# Nanobody substitutions against a Bradyrhizobium DUF6894 protein

The site posed a problem of mixed chemistry. Acidic, basic and hydrophobic side chains lay close together across strands, loops and a helical surface, so a binder had to cover nonpolar patches without stranding charges away from water. The target was a DUF6894 domain-containing protein from Bradyrhizobium, and the binder was a 120-residue nanobody. All structures and effects on binding were computational predictions rather than measurements.

Target sequence: MRTYYFDVRDGVPARDKSGLEFGSDGAAIAHSKNLAEDVRTTRPGGHPDLRIVVIDENGREVHREPVYSKTS

Starting binder: QVQLVESGGGLVQAGGSLRLSCAASGFTGPIQMMGWYRQAPGKQRELVAAITSRGVTLYADFVEGRFTISRGNAKNTVYLQMNSLSVEDTAVYYCATKILDEDYEPSRYWGQGTQVTVSS

Structure prediction before any mutation:
């Protein structure tokens, strides 16, 4: 188990201070895709450049997941 | 005002079973994960089990197949079925949830904890 952080960013970072535990980078990345879909569904009018940044416990960015499919 | 309501803790003999319940209310954004952590005296709080919004389950290695996490029909409730309990499972068990609030800040919320005591 490793801890991963899921920052939400649109130019003003919202830091994830507590993280979530996953067994691999791949599992954490899959979680970010599911979270992005949940945000799209519950907040369809959100900022078009919003993204979820997956950060490992060493502070290394492992993935960026766009929340909305198109830039504007 | 996110609230977590826990139940099901208590005293049980070794080899016995308990079922913990936790219900969340007052949330305004998507729940990322719900789960259970525990803390024994003199030890750090540790993950026991969690379940994602999509039903993916996670278990700590020490669970060794003895516990099962599940979600209720309402999506805001989780259960932990704990079987084959041993004295080493004695701890305060905390329900936890991680929710993305309306400012997109991921926030973790904790219940008050429920004591599980396993007697030999």
């Amino acid at each position: 188990m490793r801890t991963y952080y899921f920052d939400v960013r649109d130019g003003v970072p919202a830091r994830d201070k507590s993280g979530l535990e996953f067994g691999s980078d791949g599992a954490a990345i899959a979680h970010s895709k599911n979270l992005a879909e949940d945000v799209r569904t519950t907040r369809p009018g959100g900022h078009p450049d919003l993204r979820i940044v997956v950060i490992d416990e060493n502070g290394r960015e492992v993935h960026r997941e766009p929340v909305y499919s198109k830039t504007s | 005002q996110v609230q977590l309501v826990e139940s099901g803790g208590g005293l049980v003999q070794a080899g016995g079973s308990l079922r913990l319940s936790c219900a969340a209310s007052g949330f305004t954004g998507p729940i990322q994960m719900m789960g259970w952590y525990r803390q024994a005296p003199g030890k750090q709080r540790e993950l026991v089990a969690a379940i994602t919004s999509r039903g993916v389950t996670l278990y700590a290695d020490f669970v060794e197949g003895r516990f099962t996490i599940s979600r209720g029909n309402a999506k805001n409730t989780v259960y932990l079925q704990m079987n084959s309990l041993s004295v080493e499972d004695t701890a305060v068990y905390y329900c936890a949830t991680k929710i993305l609030d309306e400012d997109y800040e991921p926030s973790r919320y904790w219940g008050q904890g429920t004591q599980v005591t396993v007697s030999s």

Numbering ran sequentially along each chain, not by an antibody scheme. Each round made substitutions in the parent, the best binder up to that point, and was judged against it.

## CDR1 and CDR3

Round 1. After G29Y, the binder showed about the same predicted affinity as the parent. The starting design had no reliable bound pose. Tyr29 in CDR1 lay against target Arg43, but this brought no clear benefit, and Gly29 stayed.

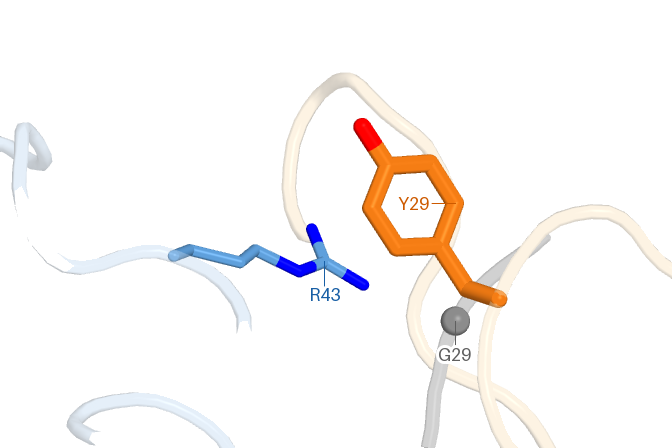
G29Y beside target Arg43, with the old residue in gray, the new in orange and target residues in blue. Dashes in these pictures mark polar contacts in a single prediction; the text goes by what most predictions agree on, which may be fewer bonds.

Round 2. The computed outcome of P106N was a large gain in binding. The binder now took a defined pose, with Asn106 in CDR3 hydrogen-bonded to the backbone of target Phe6 and resting against target Asp16. An amide can pair with an exposed strand backbone as proline cannot, which may have settled the loop in this background. This variant became the parent.

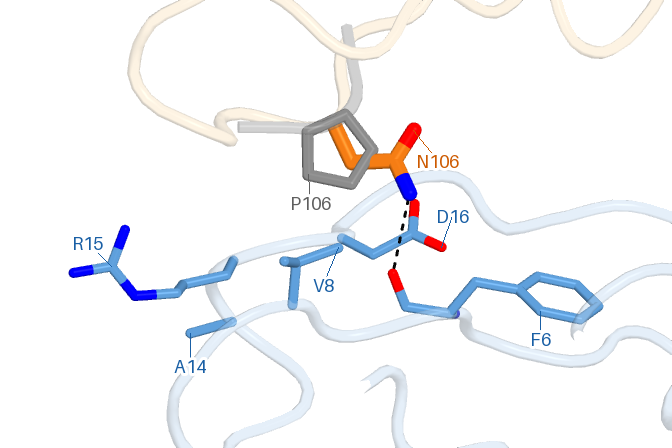
P106N with target Phe6, Val8, Ala14, Arg15 and Asp16.

Round 3. K98R, E105T, N106I and R108V together produced looser predicted binding than the parent, which was kept. Arg98 preserved the lysine's salt bridge to target Asp16, and position 105 still only grazed target Arg15. Ile106 traded the hydrogen bond to target Phe6 for packing and a backbone bond to target Arg15, while Val108 lost the arginine's bond to the backbone of target Gly19. Those losses may have mattered, but neither was isolated.

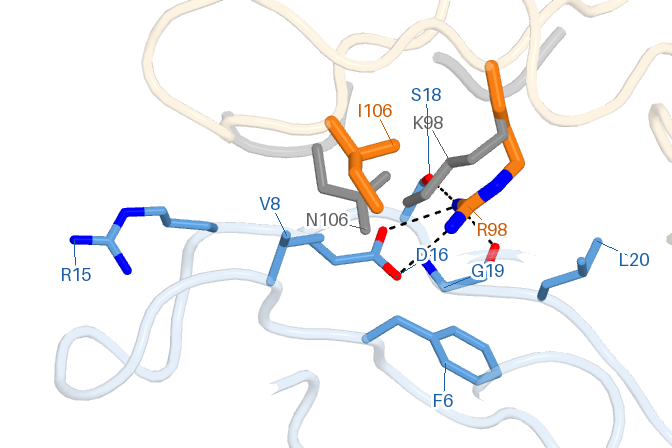
K98R and N106I with target Phe6, Arg15, Asp16, Ser18 and Gly19.

Round 4. Combining G29F, M33A, L58I and N106I hurt predicted binding badly. In the parent, Met33 had covered target Leu20 and Phe22, Leu58 had touched target Met1, and Asn106 had bonded to target Phe6. The variant could not be placed with confidence, and no single substitution could be blamed.

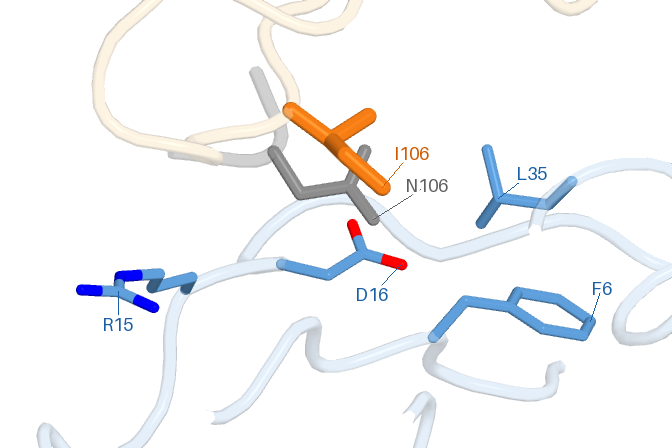
N106I with target Phe6, Arg15, Asp16 and Leu35.

Round 5. Model output for G29S, K98R, I99T and Y104N was severely impaired binding. No dependable pose remained. Binder Gly29 and Ile99 had made little or no contact, and Arg98 had kept the salt bridge in round 3. Suspicion therefore fell on the loss of Tyr104, which had lain against target Val8, Arg43 and Leu50.

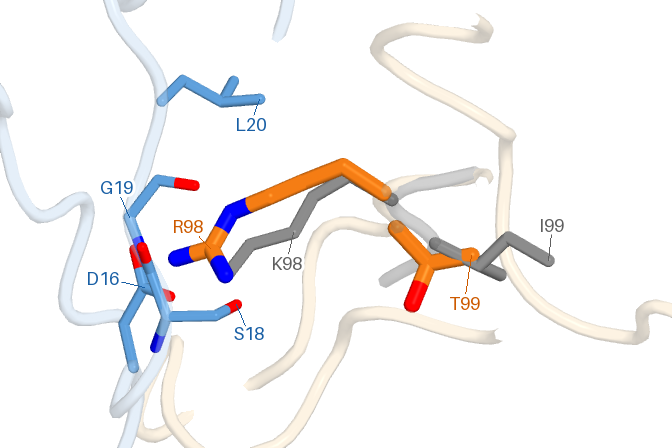
K98R and I99T laid onto the parent's pose, with target Asp16, Ser18, Gly19 and Leu20.

Round 6. Adding G29Y to the Asn106 parent was predicted to make binding weaker. Tyr29 leaned on target Arg43, which glycine had scarcely reached, and binder Pro30 picked up target Thr42, while binder Gln32 left target Leu20. These shifts did not clearly explain the loss, and the substitution was dropped.

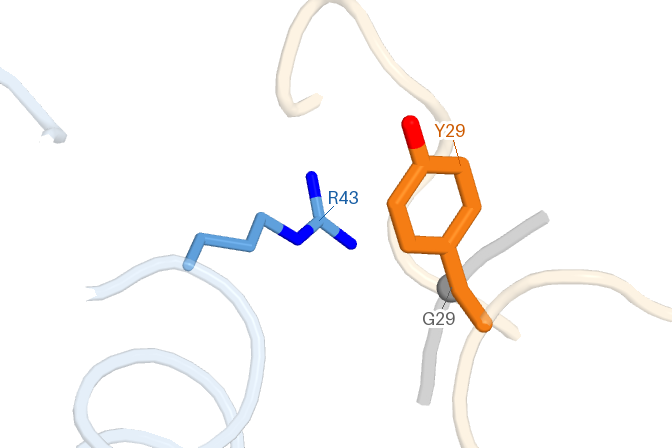
G29Y in CDR1 beside target Arg43.

Round 7. After Y104Q, the binder showed a large loss in predicted affinity. The tyrosine's packing against target Val8, Arg43 and Leu50 gave way to an uncertain pose. This lone substitution suggested that a flexible polar amide could not replace the ring on a largely hydrophobic patch.

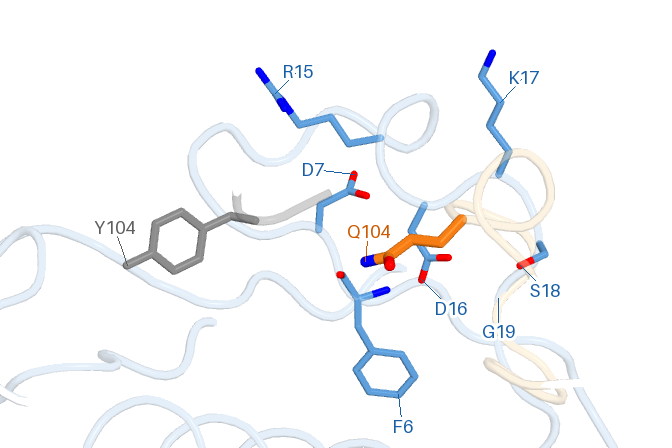
Y104Q laid onto the parent's pose, with target Phe6, Asp7 and Arg15 through Gly19.

## The target's helical face and strand edge

Round 8. The modelled outcome of G29F, P30L, R54H and N106T was a large loss of binding. No pose could be trusted. The parent's Arg54, in CDR2, had formed salt bridges with target Glu37 and Asp38 and bonded to the backbone of target Asn34. Histidine, shorter and mostly neutral, probably suited that acidic surface less well, though the other substitutions may have contributed.

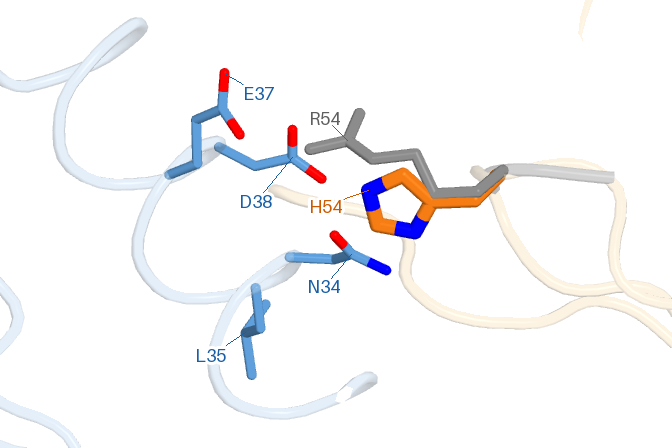
R54H laid onto the parent's pose, with target Asn34, Leu35, Glu37 and Asp38.

Round 9. N106Y produced far looser predicted binding than the parent. Without the asparagine that had bonded to target Phe6, the binder had no settled placement. The aromatic ring may have been too bulky to fit beside the strand.

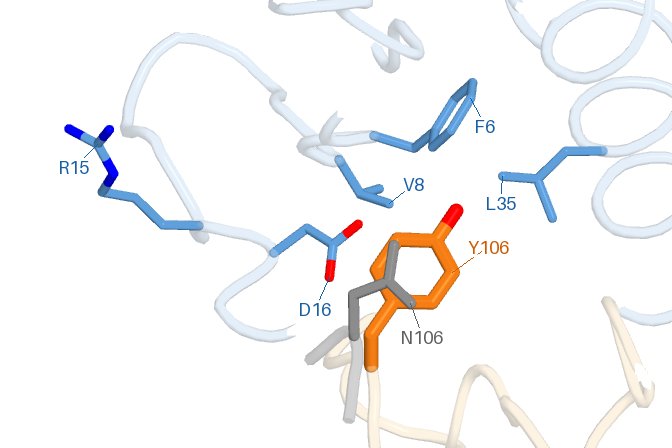
N106Y with target Phe6, Val8, Arg15, Asp16 and Leu35.

Round 10. The set Q32I, R54H, N106I and R108E hurt computed binding greatly. Ile32 still touched target Leu35 but lost the hydrogen bond to target His31, and His54 reached target Asn34 without the salt bridges. Ile106 and Glu108 gave up bonds to the target backbone at Phe6 and Gly19, although Glu108 bonded to target Ser18. The combined loss of polar pairing was a plausible cause.

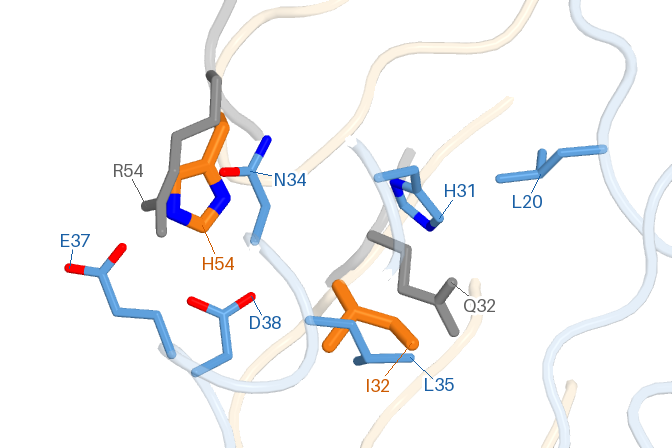
R54H and Q32I with target His31, Asn34, Leu35, Glu37 and Asp38.

Round 11. Model output for P30L was improved binding. Pro30 had touched target Asp38, and Leu30 extended to target Val39 as well. Better nonpolar cover of the helix may have outweighed the contacts that binder Gln32 and Leu47 lost with target Leu20 and Glu21, respectively. Leu30 was carried forward alongside Asn106.

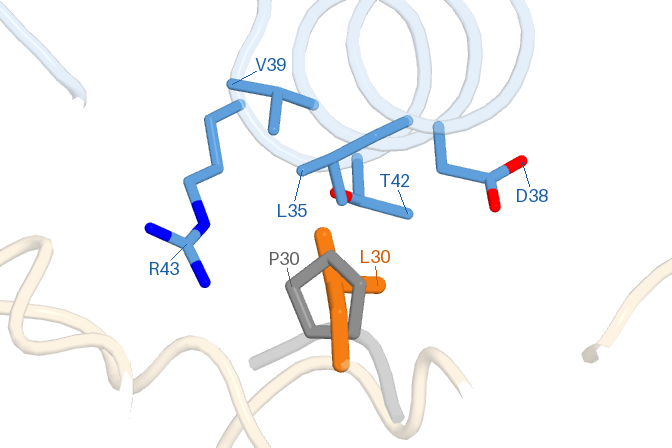
P30L with target Leu35, Asp38, Val39, Thr42 and Arg43.

Round 12. Adding G29Y, M33A, E105T and N106P was predicted to make binding tighter. Tyr29 hydrogen-bonded to target Thr42 and lay against target Arg43, Ala33 kept the methionine's contact with target Leu20, and Thr105 just brushed target Ala14. Pro106 gave up the bond to target Phe6 and nestled along target Ala14, Arg15 and Asp16. Binder framework residues Tyr37 and Leu47 gained packing on target Glu21, while Leu30 slipped off target Val39.

All four substitutions entered the parent, and none could be credited alone. Tyr29 and Pro106 had each fared worse in an earlier comparison, so their value apparently depended on the surrounding sequence.

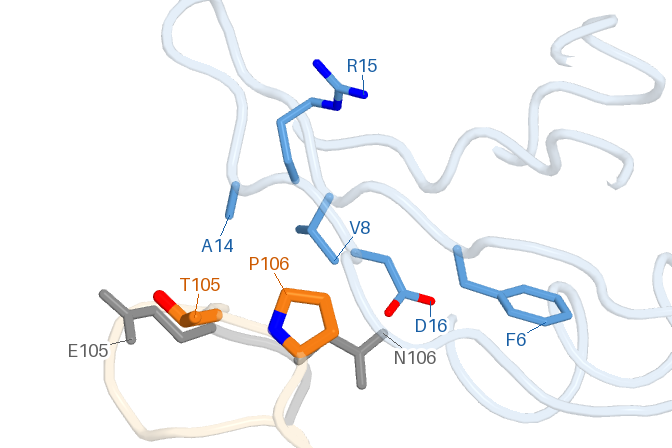
N106P and E105T with target Phe6, Val8, Ala14, Arg15 and Asp16.

## CDR3 and the patch around target Val8

Round 13. After Y104L, predicted affinity was about level with the parent's. Leu104 held on to target Val8 and Leu50 but lost target Val39 and Arg43, including the hydrogen bond to the latter. Set beside round 7, this suggested that hydrophobic cover mattered more here than hydrogen bonding. The parent kept Tyr104.

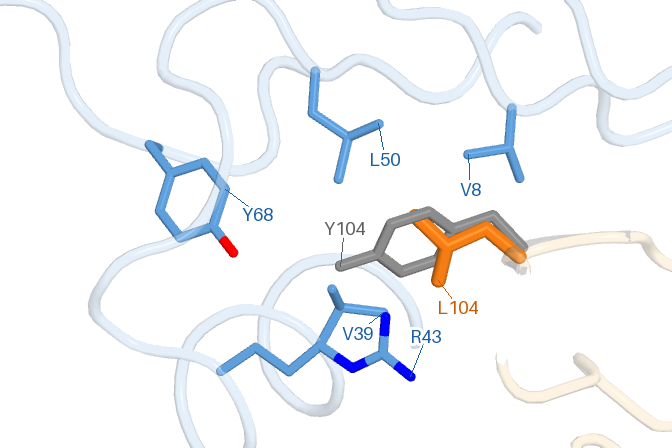
Y104L with target Val8, Val39, Arg43, Leu50 and Tyr68.

Round 14. The computed outcome of Q32I, T52D, Y104N and P106I was a steep loss of binding. Asn104 still bonded to target Arg43 but no longer covered target Val39 or Leu50, consistent with a need for nonpolar bulk. Ile32 lost the bond to target His31, Asp52 left target Phe22, and Ile106 touched target Phe6 in place of Ala14 and Arg15. Any of these could have contributed.

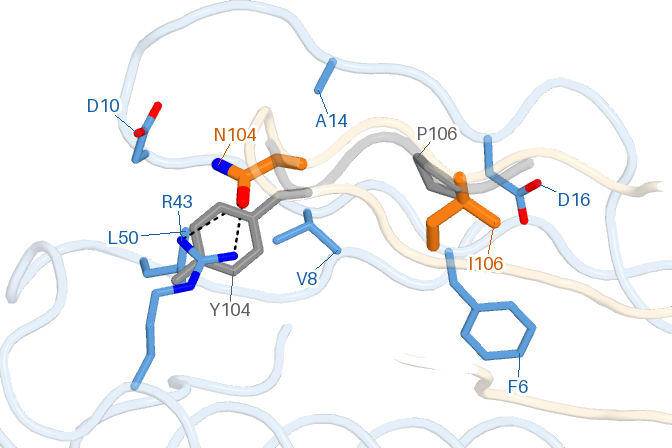
Y104N and P106I with target Phe6, Val8, Ala14, Asp16, Arg43 and Leu50.

## The stretch from target Asp16 to Glu21

Round 15. L58V, Y59R, K98F and P106L produced much looser modelled binding than the parent. No convincing pose emerged. Phenylalanine could not reproduce the bonds from binder Lys98 to target Asp16, Ser18 and Gly19, one likely cause. However, Leu58 had also covered target Met1, Glu21 and Phe22, and Pro106 had lined the target loop.

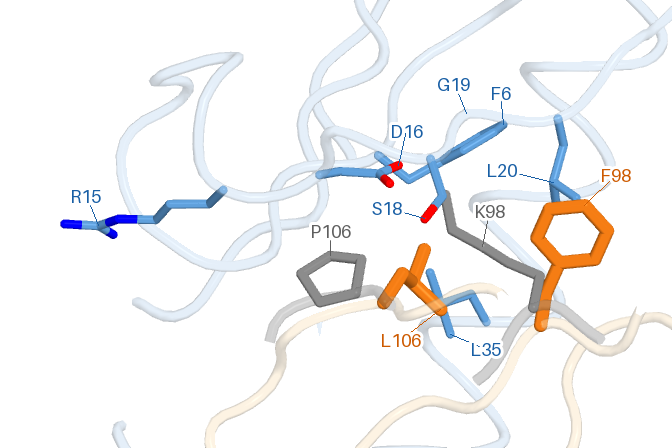
P106L and K98F with target Phe6, Arg15, Asp16, Ser18, Gly19 and Leu20.

Round 16. Combining R54W, Y59F, Y104F and R108Y hurt predicted binding severely. Trp54 still packed and hydrogen-bonded along the helix but formed no salt bridges with target Glu37 and Asp38. Tyr108 lost the arginine's links to target Gly19 and Glu21. Since Phe104 kept the hydrophobic contacts despite losing target Arg43, and Phe59 remained peripheral, removal of the binder's arginines seemed the likelier explanation.

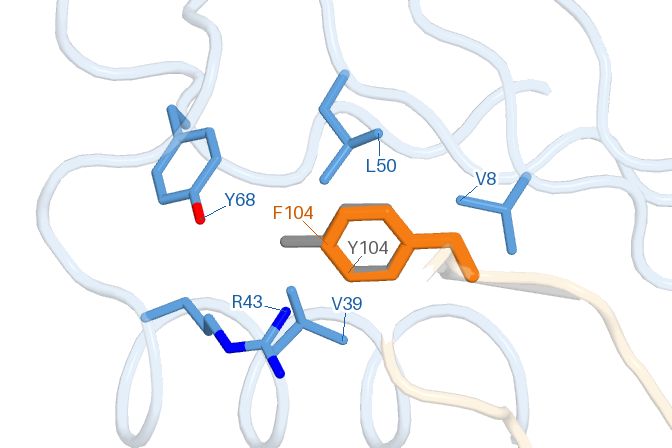
Y104F with target Val8, Val39, Arg43, Leu50 and Tyr68.

Round 17. Model output for R108G was greatly impaired binding. Arg108 had rested on target Ser18, bonded to the backbone of target Gly19 and paired with target Glu21, whereas glycine merely skimmed Ser18. Binder Lys98 also lost its bond to Gly19, so the arginine may have steadied neighbouring contacts as well as supplying charge.

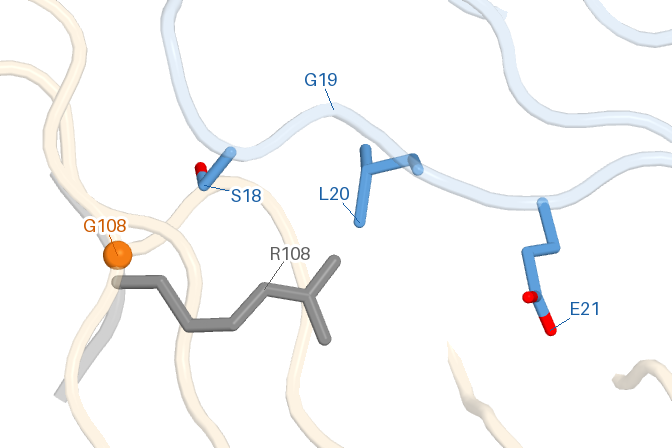
R108G with target Ser18, Gly19, Leu20 and Glu21.

Round 18. Adding K98S was predicted to make binding far weaker. The salt bridge to target Asp16 and the hydrogen bonds to target Ser18 and Gly19 vanished, leaving a faint contact with target Leu20. Serine is polar, but it apparently lacked the reach and charge that this loop called for.

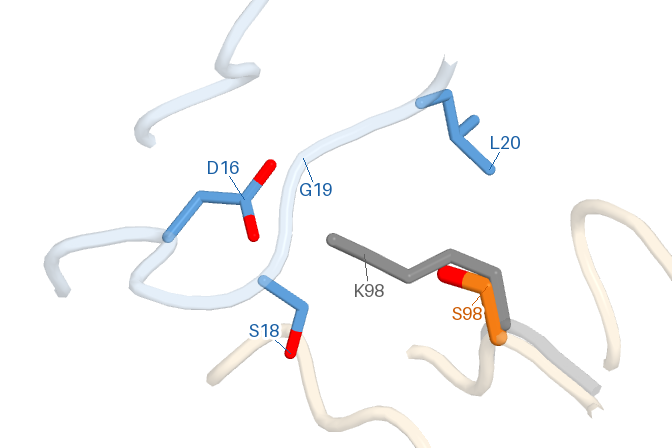
K98S with target Asp16, Ser18, Gly19 and Leu20.

Round 19. After K98I, Y104D, T105M and P106M, the binder showed a large loss in predicted affinity. Ile98 touched target Ser18 and Leu20 without the lysine's polar bonds. Asp104 gained salt bridges to target Arg9 and Arg43 but uncovered target Val39 and Leu50. Met105 lay against target Arg15, and Met106 against target Phe6 and Asp16. The new contacts seemingly could not repay what was lost.

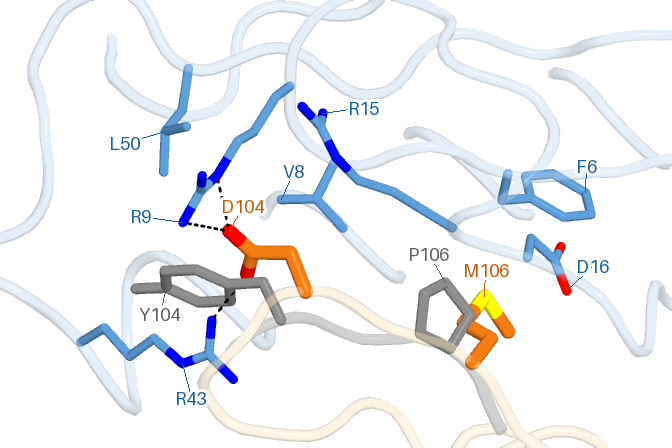
Y104D and P106M with target Phe6, Val8, Arg9, Arg15, Asp16, Arg43 and Leu50.

## The whole interface

The best design came from round 12. It differed from the start by G29Y, P30L, M33A and E105T, with position 106 back at proline. Its interface was confidently modelled, and its predicted binding was far better than that of the start.

Final binder: QVQLVESGGGLVQAGGSLRLSCAASGFTYLIQAMGWYRQAPGKQRELVAAITSRGVTLYADFVEGRFTISRGNAKNTVYLQMNSLSVEDTAVYYCATKILDEDYTPSRYWGQGTQVTVSS

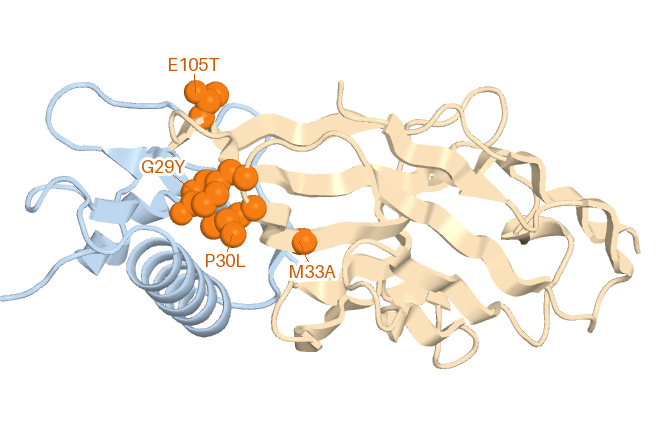
The final complex, with the target in pale blue, the binder in pale orange and side chains that differ from the start as orange spheres.

The predictions favored long, positively charged binder side chains facing the target's acids: Lys98 at target Asp16 and Arg108 at target Glu21, both also bonding to the loop backbone. Arg54 at target Glu37 and Asp38 fitted the same pattern, though it was never replaced alone. Binder position 104 did best with hydrophobic bulk over target Val8 and Leu50, from either tyrosine or leucine, and leucine was preferred to proline at position 30. Binder Gln32 bonded to target His31, while binder Tyr37, Leu47, Thr52 and Leu58 together covered target Met1, Glu21 and Phe22, roles that were not tested singly.

The predictions disfavored short or uncharged residues at binder positions 98 and 108, and amides or acids at 104. Tyr29 and the choice of asparagine or proline at 106 depended on background, but every variant with another residue at 106 fell behind its parent. Overall, the models favored a binder that kept its charge pairs and its hydrophobic cover together.